# Shaping a minibinder against a flavin reductase

The target is a flavin reductase from Micromonosporaceae, or possibly one domain of it.

Target sequence: MNALPSPGPAHVPSRPSWACAGCGAPWPCPAARTNLTGQYAERTVDLAVYLCMQLHDATGDLLRHHPDDLPGPAEFHARFVGWVRHRRQR

Starting binder, 94 residues: SPEEIKELLEMEEEYFELIIELLEEEAEESEDEEEKEDAKIIKKIFKKVLKSIKDKSPEEKFKVIKEALKLYMKSKKKGLSADDFEEEIKELLE

Co-folded model of the target and the binder:
Amino acid sequence: MNALPSPGPAHVPSRPSWACAGCGAPWPCPAARTNLTGQYAERTVDLAVYLCMQLHDATGDLLRHHPDDLPGPAEFHARFVGWVRHRRQR
Amino acid sequence: SPEEIKELLEMEEEYFELIIELLEEEAEESEDEEEKEDAKIIKKIFKKVLKSIKDKSPEEKFKVIKEALKLYMKSKKKGLSADDFEEEIKELLE
């Protein structure tokens, strides 16, 4: 999230559901992805580390609150970090 | 199911492999020589973490990986050197 200018709606996760607080879509929603890409720009490693930390917390919340309704691990992983590589360009 | 829970916990090691892969790309592709050198150092540090936890329980891997990522982000937020980050990781792995 880019907090320096007058930001739009906060697209941050609501815990423990991990729905976006701003729009209700599963976080990271499209707006959150756009904001994070701008905030991190070319620091792709830092973005990946941040998202892995969020995925770690989301995994814990999911196991605590929805142990009988788990997503597939690969799908859950891809939701949080799979989009990070899009800037690779080829 | 208990199998799905275990599978989710074990996937956390694979997050780490993505980060190492991105560091390899930065070490080879960055136009900034300082960034290339830092990426090489940080990659070696994360590989050491992964190697050190190879034979540990899923619960212990989960803890160590989280702490390593926290230390990385803390060091970046504070502007710490790669050497300072390496020292914090050495303490974590002991």

The site is mostly helical. It covers target residues from Y40 to L63 and from P73 to R88, with a loop containing L70 and P71 between them. The binder meets it with helices 1 and 3. All structures and binding effects here come from computation, not from laboratory tests.

Each step is compared with the parent sequence, the best design up to that point. Mutations always belong to the binder.

## Around target H56 and the edges of the site

Q: Step 1 is E26D/F62E. Binder E26 grazes target V45, and binder F62 rests on target H56. Should the variant bind worse than the parent sequence?

A: No, it is predicted to bind about the same, so the parent stays. D26 forms a salt bridge with target R88, and E62 hydrogen-bonds to H56, but binder K66 loses its salt bridge to target D57. These polar gains and losses may cancel.

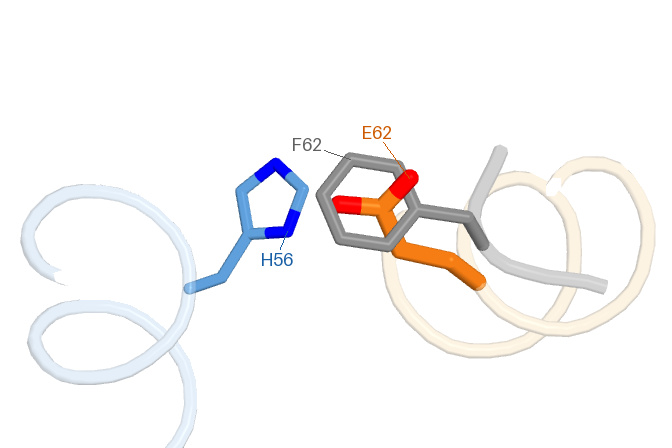
F62E beside target H56, with the old side chain gray, the new one orange and target residues blue. Each close-up shows one of several predicted models, with close polar atoms joined by dashes; the text goes by what most predictions agree on, which may be fewer bonds.

Q: Step 2 is L8Y/M11L. Binder L8 touches target L70 and P73, and binder M11 touches target P73 and A74. Is the variant a stronger or weaker binder?

A: Neither, by prediction, and it is set aside. Y8 meets target T59, P73 and F76 and hydrogen-bonds to the P71 backbone, while L11 meets P73 and H77. The pair seems to trade one adequate fit for another.

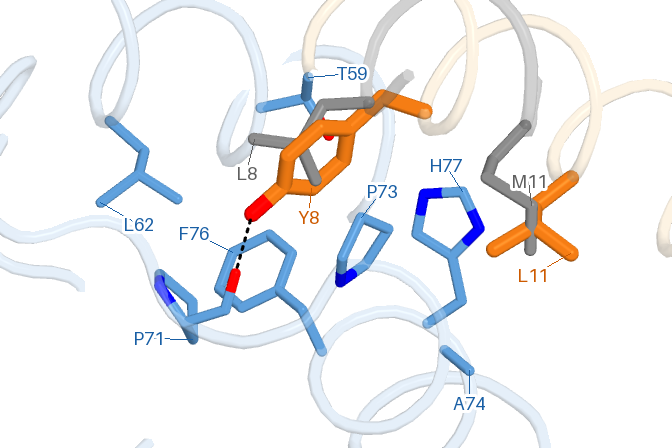
L8Y/M11L near target T59, P71, P73, F76 and H77.

Q: Step 3 is I5V, where the isoleucine leans on target L63. Would you keep it or drop it?

A: Either way, predicted binding does not shift, and the parent stays. Valine still reaches L63, so the extra carbon of isoleucine appears dispensable.

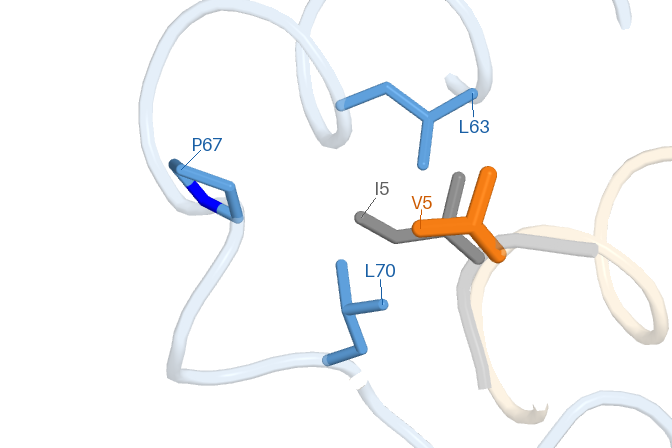
I5V near target L63, P67 and L70.

Q: Step 4 is I5V/E12L. Binder I5 touches target L63, and binder E12 lies against target H56 and hydrogen-bonds to it. What do you predict for target engagement?

A: Probably no change, so neither mutation is retained. V5 keeps L63, and L12 loses the hydrogen bond but touches target L55 and H56. Since I5V alone is neutral, nonpolar contact seems able to replace that bond.

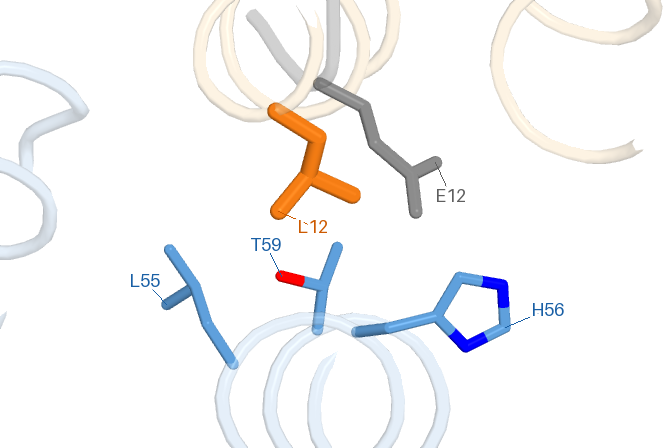
E12L near target L55, H56 and T59.

Q: Step 5 is L9F/E26R. Binder L9 only brushes target L63, as binder E26 does target V45. Should we expect worse binding?

A: No, it is modelled as level with the parent, which stays. F9 settles on L63, and R26 hydrogen-bonds to the backbone of target E42. Possibly offsetting this, binder Y15 loses target L55, and binder L18 and E21 lose target R85.

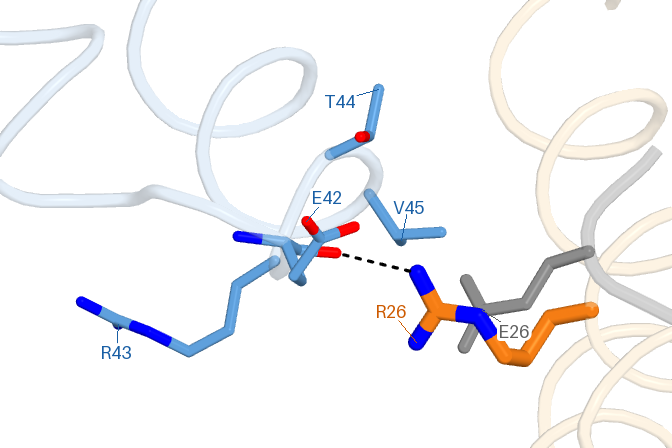
E26R near target E42, R43, T44 and V45.

Q: Step 6 is L18G/E25Q. Binder L18 lies against target V81 and R85, and binder E25 forms a salt bridge with R85. Is the variant stronger or weaker?

A: It is predicted to be on par and is not carried forward. Neither new residue holds a lasting contact, and binder E21 also loses its bridge to R85. This edge may contribute little, as is common where charged pairs compete with water.

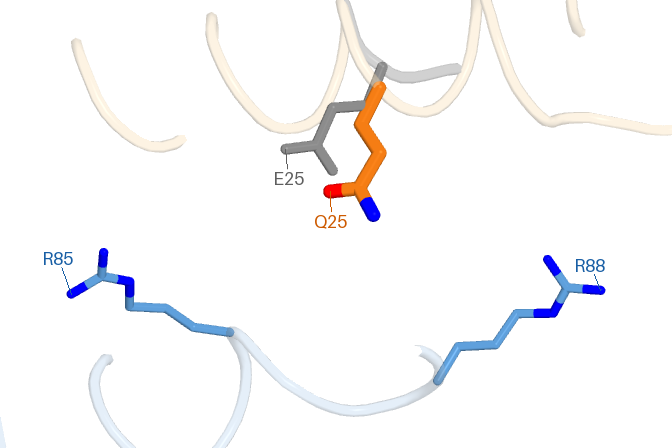
E25Q near target R85 and R88.

## Along the target helix from V45 to H56

Q: Step 7 is L69S. The leucine covers target V49, C52 and M53. Keep it or drop it?

A: Computed binding hardly moves, so the parent stands. Serine retains only M53. The contacts do not explain why losing this much nonpolar cover costs so little.

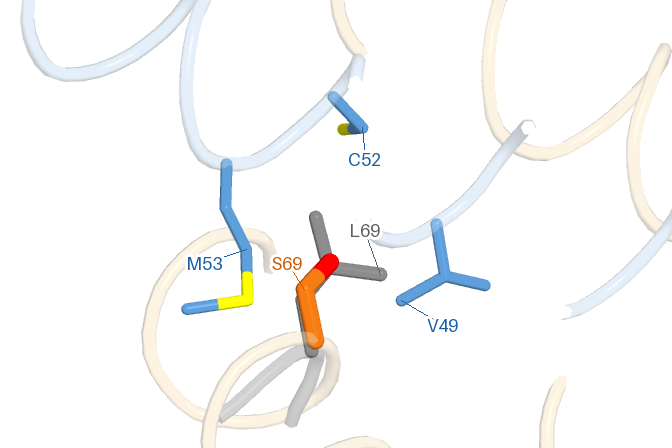
L69S near target V49, C52 and M53.

Q: Step 8 is I19T/L23Y. Binder I19 sits on target V49 and C52, and binder L23 on target V45. What happens to engagement?

A: It is predicted to weaken, and the pair is dropped. The binder shifts: T19 loses V49 and hydrogen-bonds to target H77, Y23 stays on V45, and binder E7 and L8 leave target P73. A polar residue facing a nonpolar patch, or the bulkier tyrosine, may unsettle helix 1, but neither is tested alone.

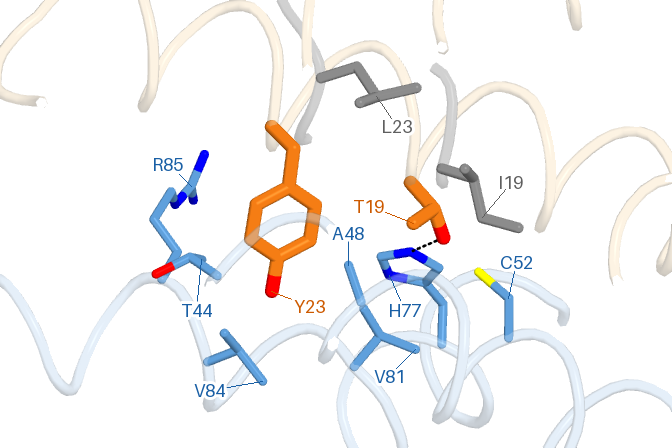
I19T/L23Y near target A48, C52, H77 and V81, with the old binder laid onto the new pose.

Q: Step 9 is E12Q. The glutamate touches and hydrogen-bonds to target H56. Should removing its charge make binding worse?

A: No, the prediction is about the same, and the parent stays. Q12 keeps the H56 bond, adds one to target T59 and touches target L55. As with leucine in step 4, the charge appears unnecessary.

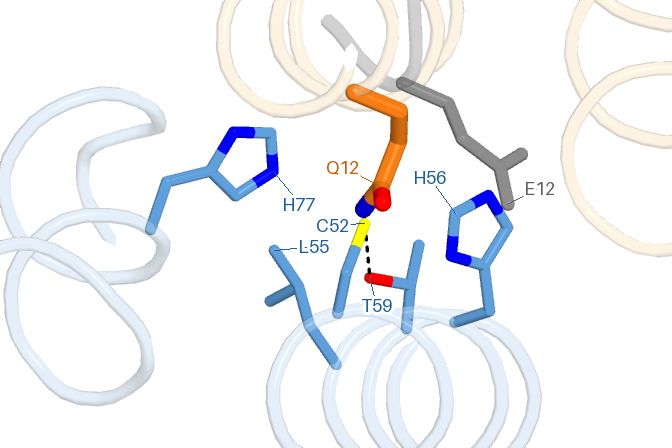
E12Q near target L55, H56 and T59.

Q: Step 10 is Y15I/K76H. Binder Y15 presses against target C52, L55 and H77, and binder K76 forms a salt bridge with target D46. Stronger or weaker?

A: Neither is predicted, so the parent is unchanged. I15 keeps only C52, and H76 hydrogen-bonds to D46 in place of the bridge. The tyrosine's broader contact appears not to be essential.

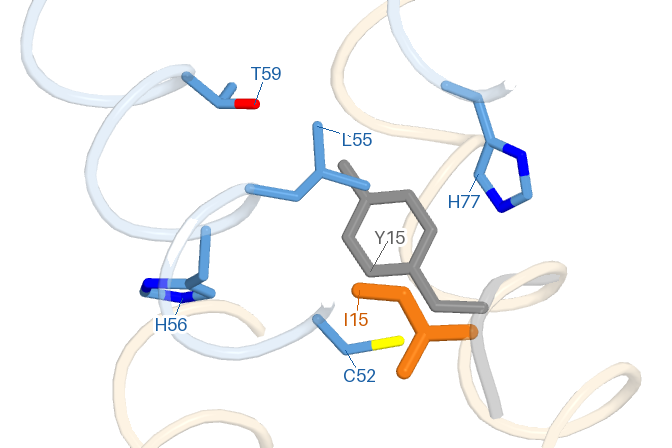
Y15I near target C52, L55 and H77.

Q: Step 11 is Y15A, removing the ring that touches target C52, L55 and H77. Would you keep it?

A: Keep it; predicted binding improves, and this becomes the parent sequence. Alanine only skims those residues and target V81, and binder E7 and L8 lose their hold on target P73, so added contact is not the explanation. A small, helix-favoring residue may let helix 1 sit more comfortably than tyrosine or branched isoleucine does.

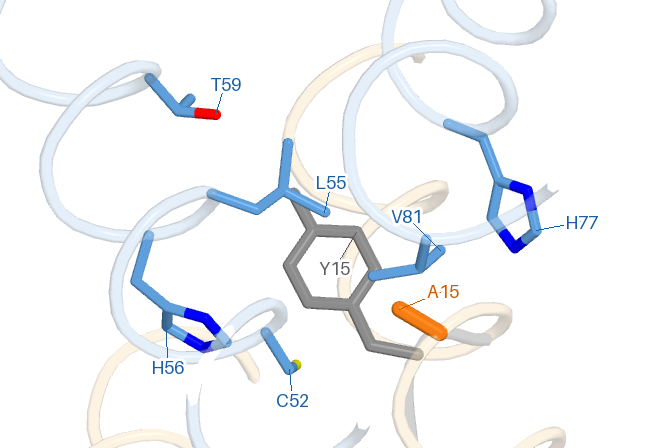
Y15A near target C52, L55, H77 and V81.

Q: Step 12 is I19Y/K66Y. Binder I19 now contacts target A48, V49 and C52, while binder K66 touches target H56 and forms a salt bridge with target D57. What do you predict?

A: Much weaker engagement is predicted, and both mutations are dropped. Y19 keeps the old contacts and adds target V81, while Y66 touches target M53 and H56 without the bridge. That bridge also disappears in the neutral step 1, so crowding by one or both rings is a more plausible cause.

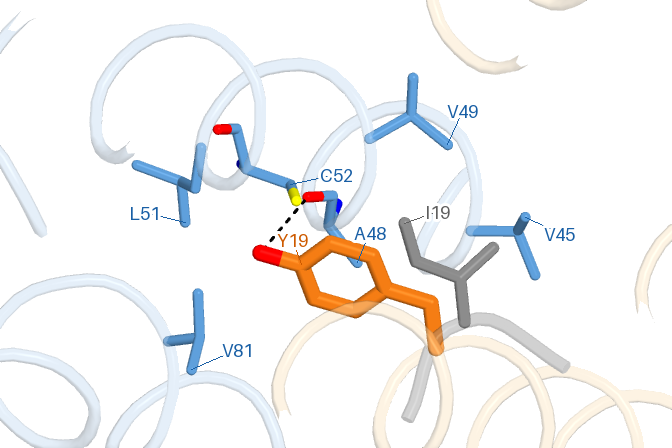
I19Y near target A48, V49, C52 and V81.

Q: Step 13 is E7Q/I19V. Binder E7 grazes target P73, and binder I19 contacts target A48, V49 and C52. Should this variant bind worse?

A: No, it is expected to match the parent, which stays. Q7 remains marginal, and V19 keeps A48 and V49 but loses C52. Alongside steps 8 and 12, this suggests that position 19 suits a moderate aliphatic side chain, though it is never mutated alone.

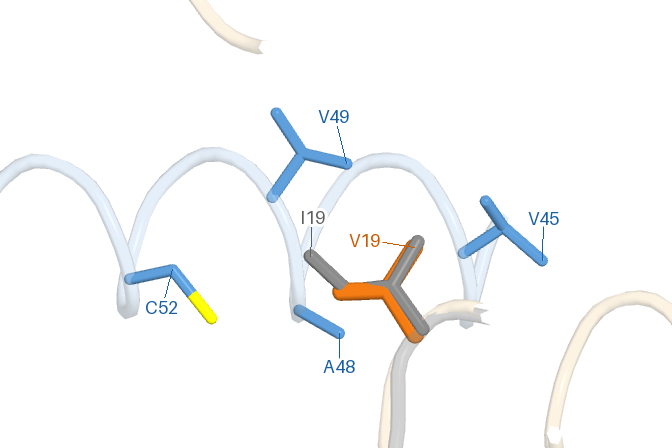
I19V near target V45, A48, V49 and C52.

## The target loop and P73

Q: Step 14 is E4R/S75N. Binder E4 just reaches target L70, and binder S75 has no consistent target contact. Is the variant stronger or weaker?

A: Stronger, by prediction, and both mutations enter the parent sequence. R4 hydrogen-bonds to the backbone of target L70 and P71 and lies along them and P73. Binder E7 and L8 regain P73, while N75 still makes no lasting contact. Arginine suits exposed backbone carbonyls and may anchor the helix end, although its effect is not separated from that of S75N.

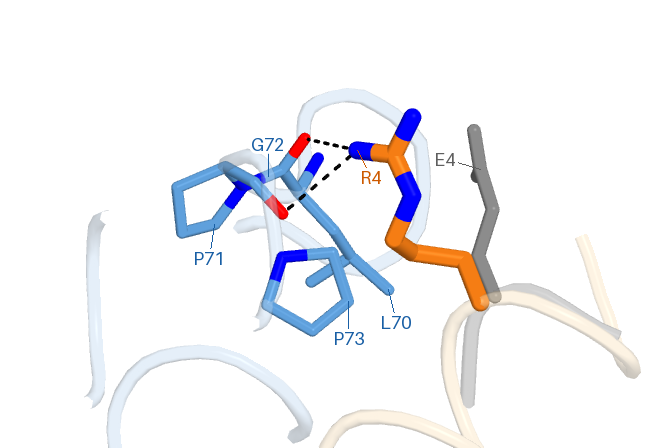
E4R near target L70, P71, G72 and P73.

Q: Step 15 is L8M/M11L. Binder L8 now touches target L70, P73 and F76, and binder M11 touches target P73 and H77. Keep or drop?

A: Keep it; modelled binding improves, giving a new parent sequence. M8 contacts target P71, P73 and F76, L11 adds F76 to its position's contacts, and binder A15 gains target V81. Flexible methionine and compact leucine may fit this nonpolar patch better in this order. M11L also appears in the neutral step 2, but with another partner and parent, so the credit stays with the pair.

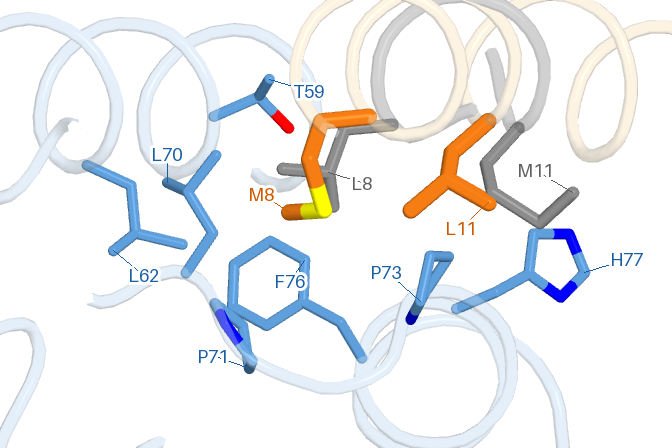
L8M/M11L near target P71, P73, F76 and H77.

## Around target D46 and H77

Q: Step 16 is M73Y/K76R. Binder M73 rests on target V49, and binder K76 pairs with target D46. What do you predict for engagement?

A: Probably no change, and the parent stays. Y73 trades V49 for target M53 and a hydrogen bond to target Y40, an apparently even exchange. R76 preserves the salt bridge.

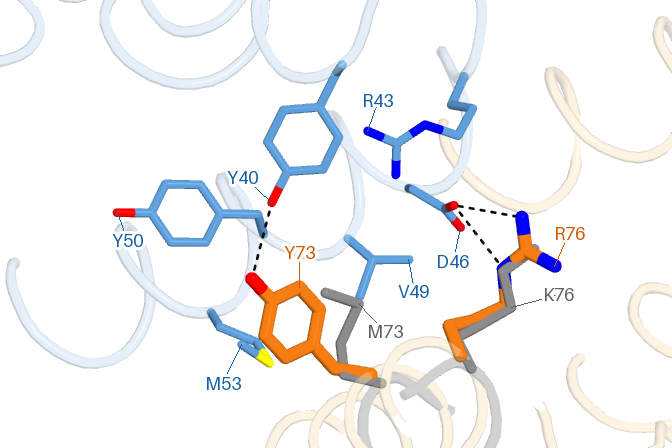
M73Y/K76R near target Y40, D46, V49 and M53.

Q: Step 17 is E14A/K76R. Binder E14 brushes target H77, and binder K76 forms the bridge to target D46. Should the variant bind worse?

A: Yes, it is predicted to bind far worse and is dropped. A14 still skims H77 and R76 keeps the bridge, yet binder R4 loses its hydrogen bonds to the target loop and its contact with P73. Since K76R is tolerated in step 16, suspicion falls on E14A or the combination. The local contacts do not explain this distant effect.

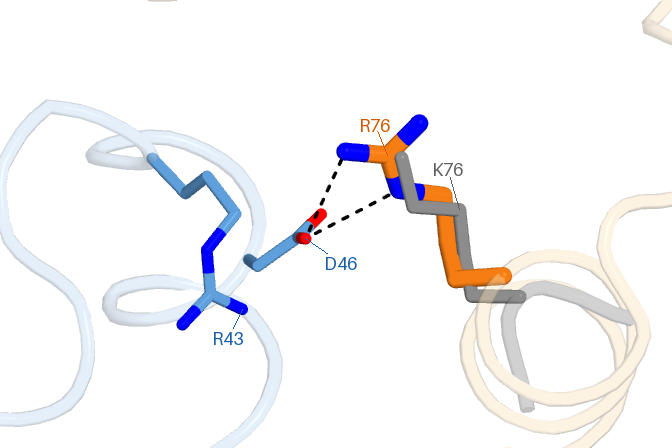
K76R near target R43 and D46.

## What this target wants from a binder

The best design comes from step 15 and carries E4R/L8M/M11L/Y15A/S75N. It is predicted to bind far better than the start, with a confidently modelled interface.

Final binder: SPERIKEMLELEEEAFELIIELLEEEAEESEDEEEKEDAKIIKKIFKKVLKSIKDKSPEEKFKVIKEALKLYMKNKKKGLSADDFEEEIKELLE

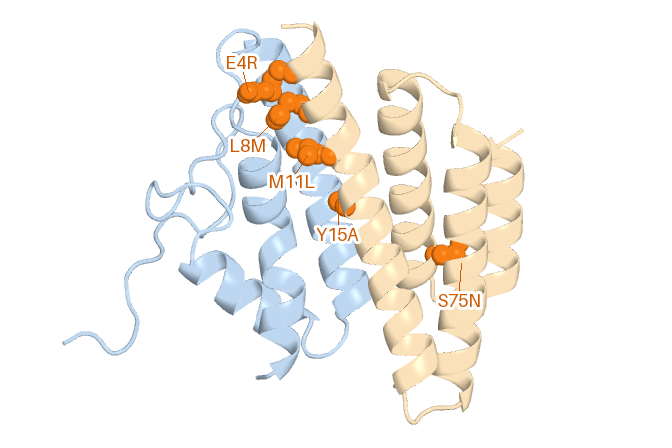
The final complex, with the target pale blue, the binder pale orange and side chains that differ from the start as orange spheres.

The predictions favor a close fit along binder helix 1. That means arginine at 4 to hydrogen-bond with the target's L70 and P71 backbone, methionine at 8 and leucine at 11 over target P73 and F76, and a moderate aliphatic residue at 19 against target A48 and V49. Small alanine at 15, facing target C52 and V81, is the only gain traced to a single mutation.

On binder helix 3, L69 and M73 cover the target's V49 region, while K66 and K76 pair with target D57 and D46. The models tolerate changes at 69, 73 and 76, as they do at 5, at 12 and opposite target R85.

The predictions argue against I19T/L23Y, I19Y/K66Y and E14A/K76R. It is therefore prudent to avoid polar or bulky residues at binder position 19, keep E14 and preserve the grip of R4 on the loop. Extra contacts alone are a poor guide to predicted binding at this site.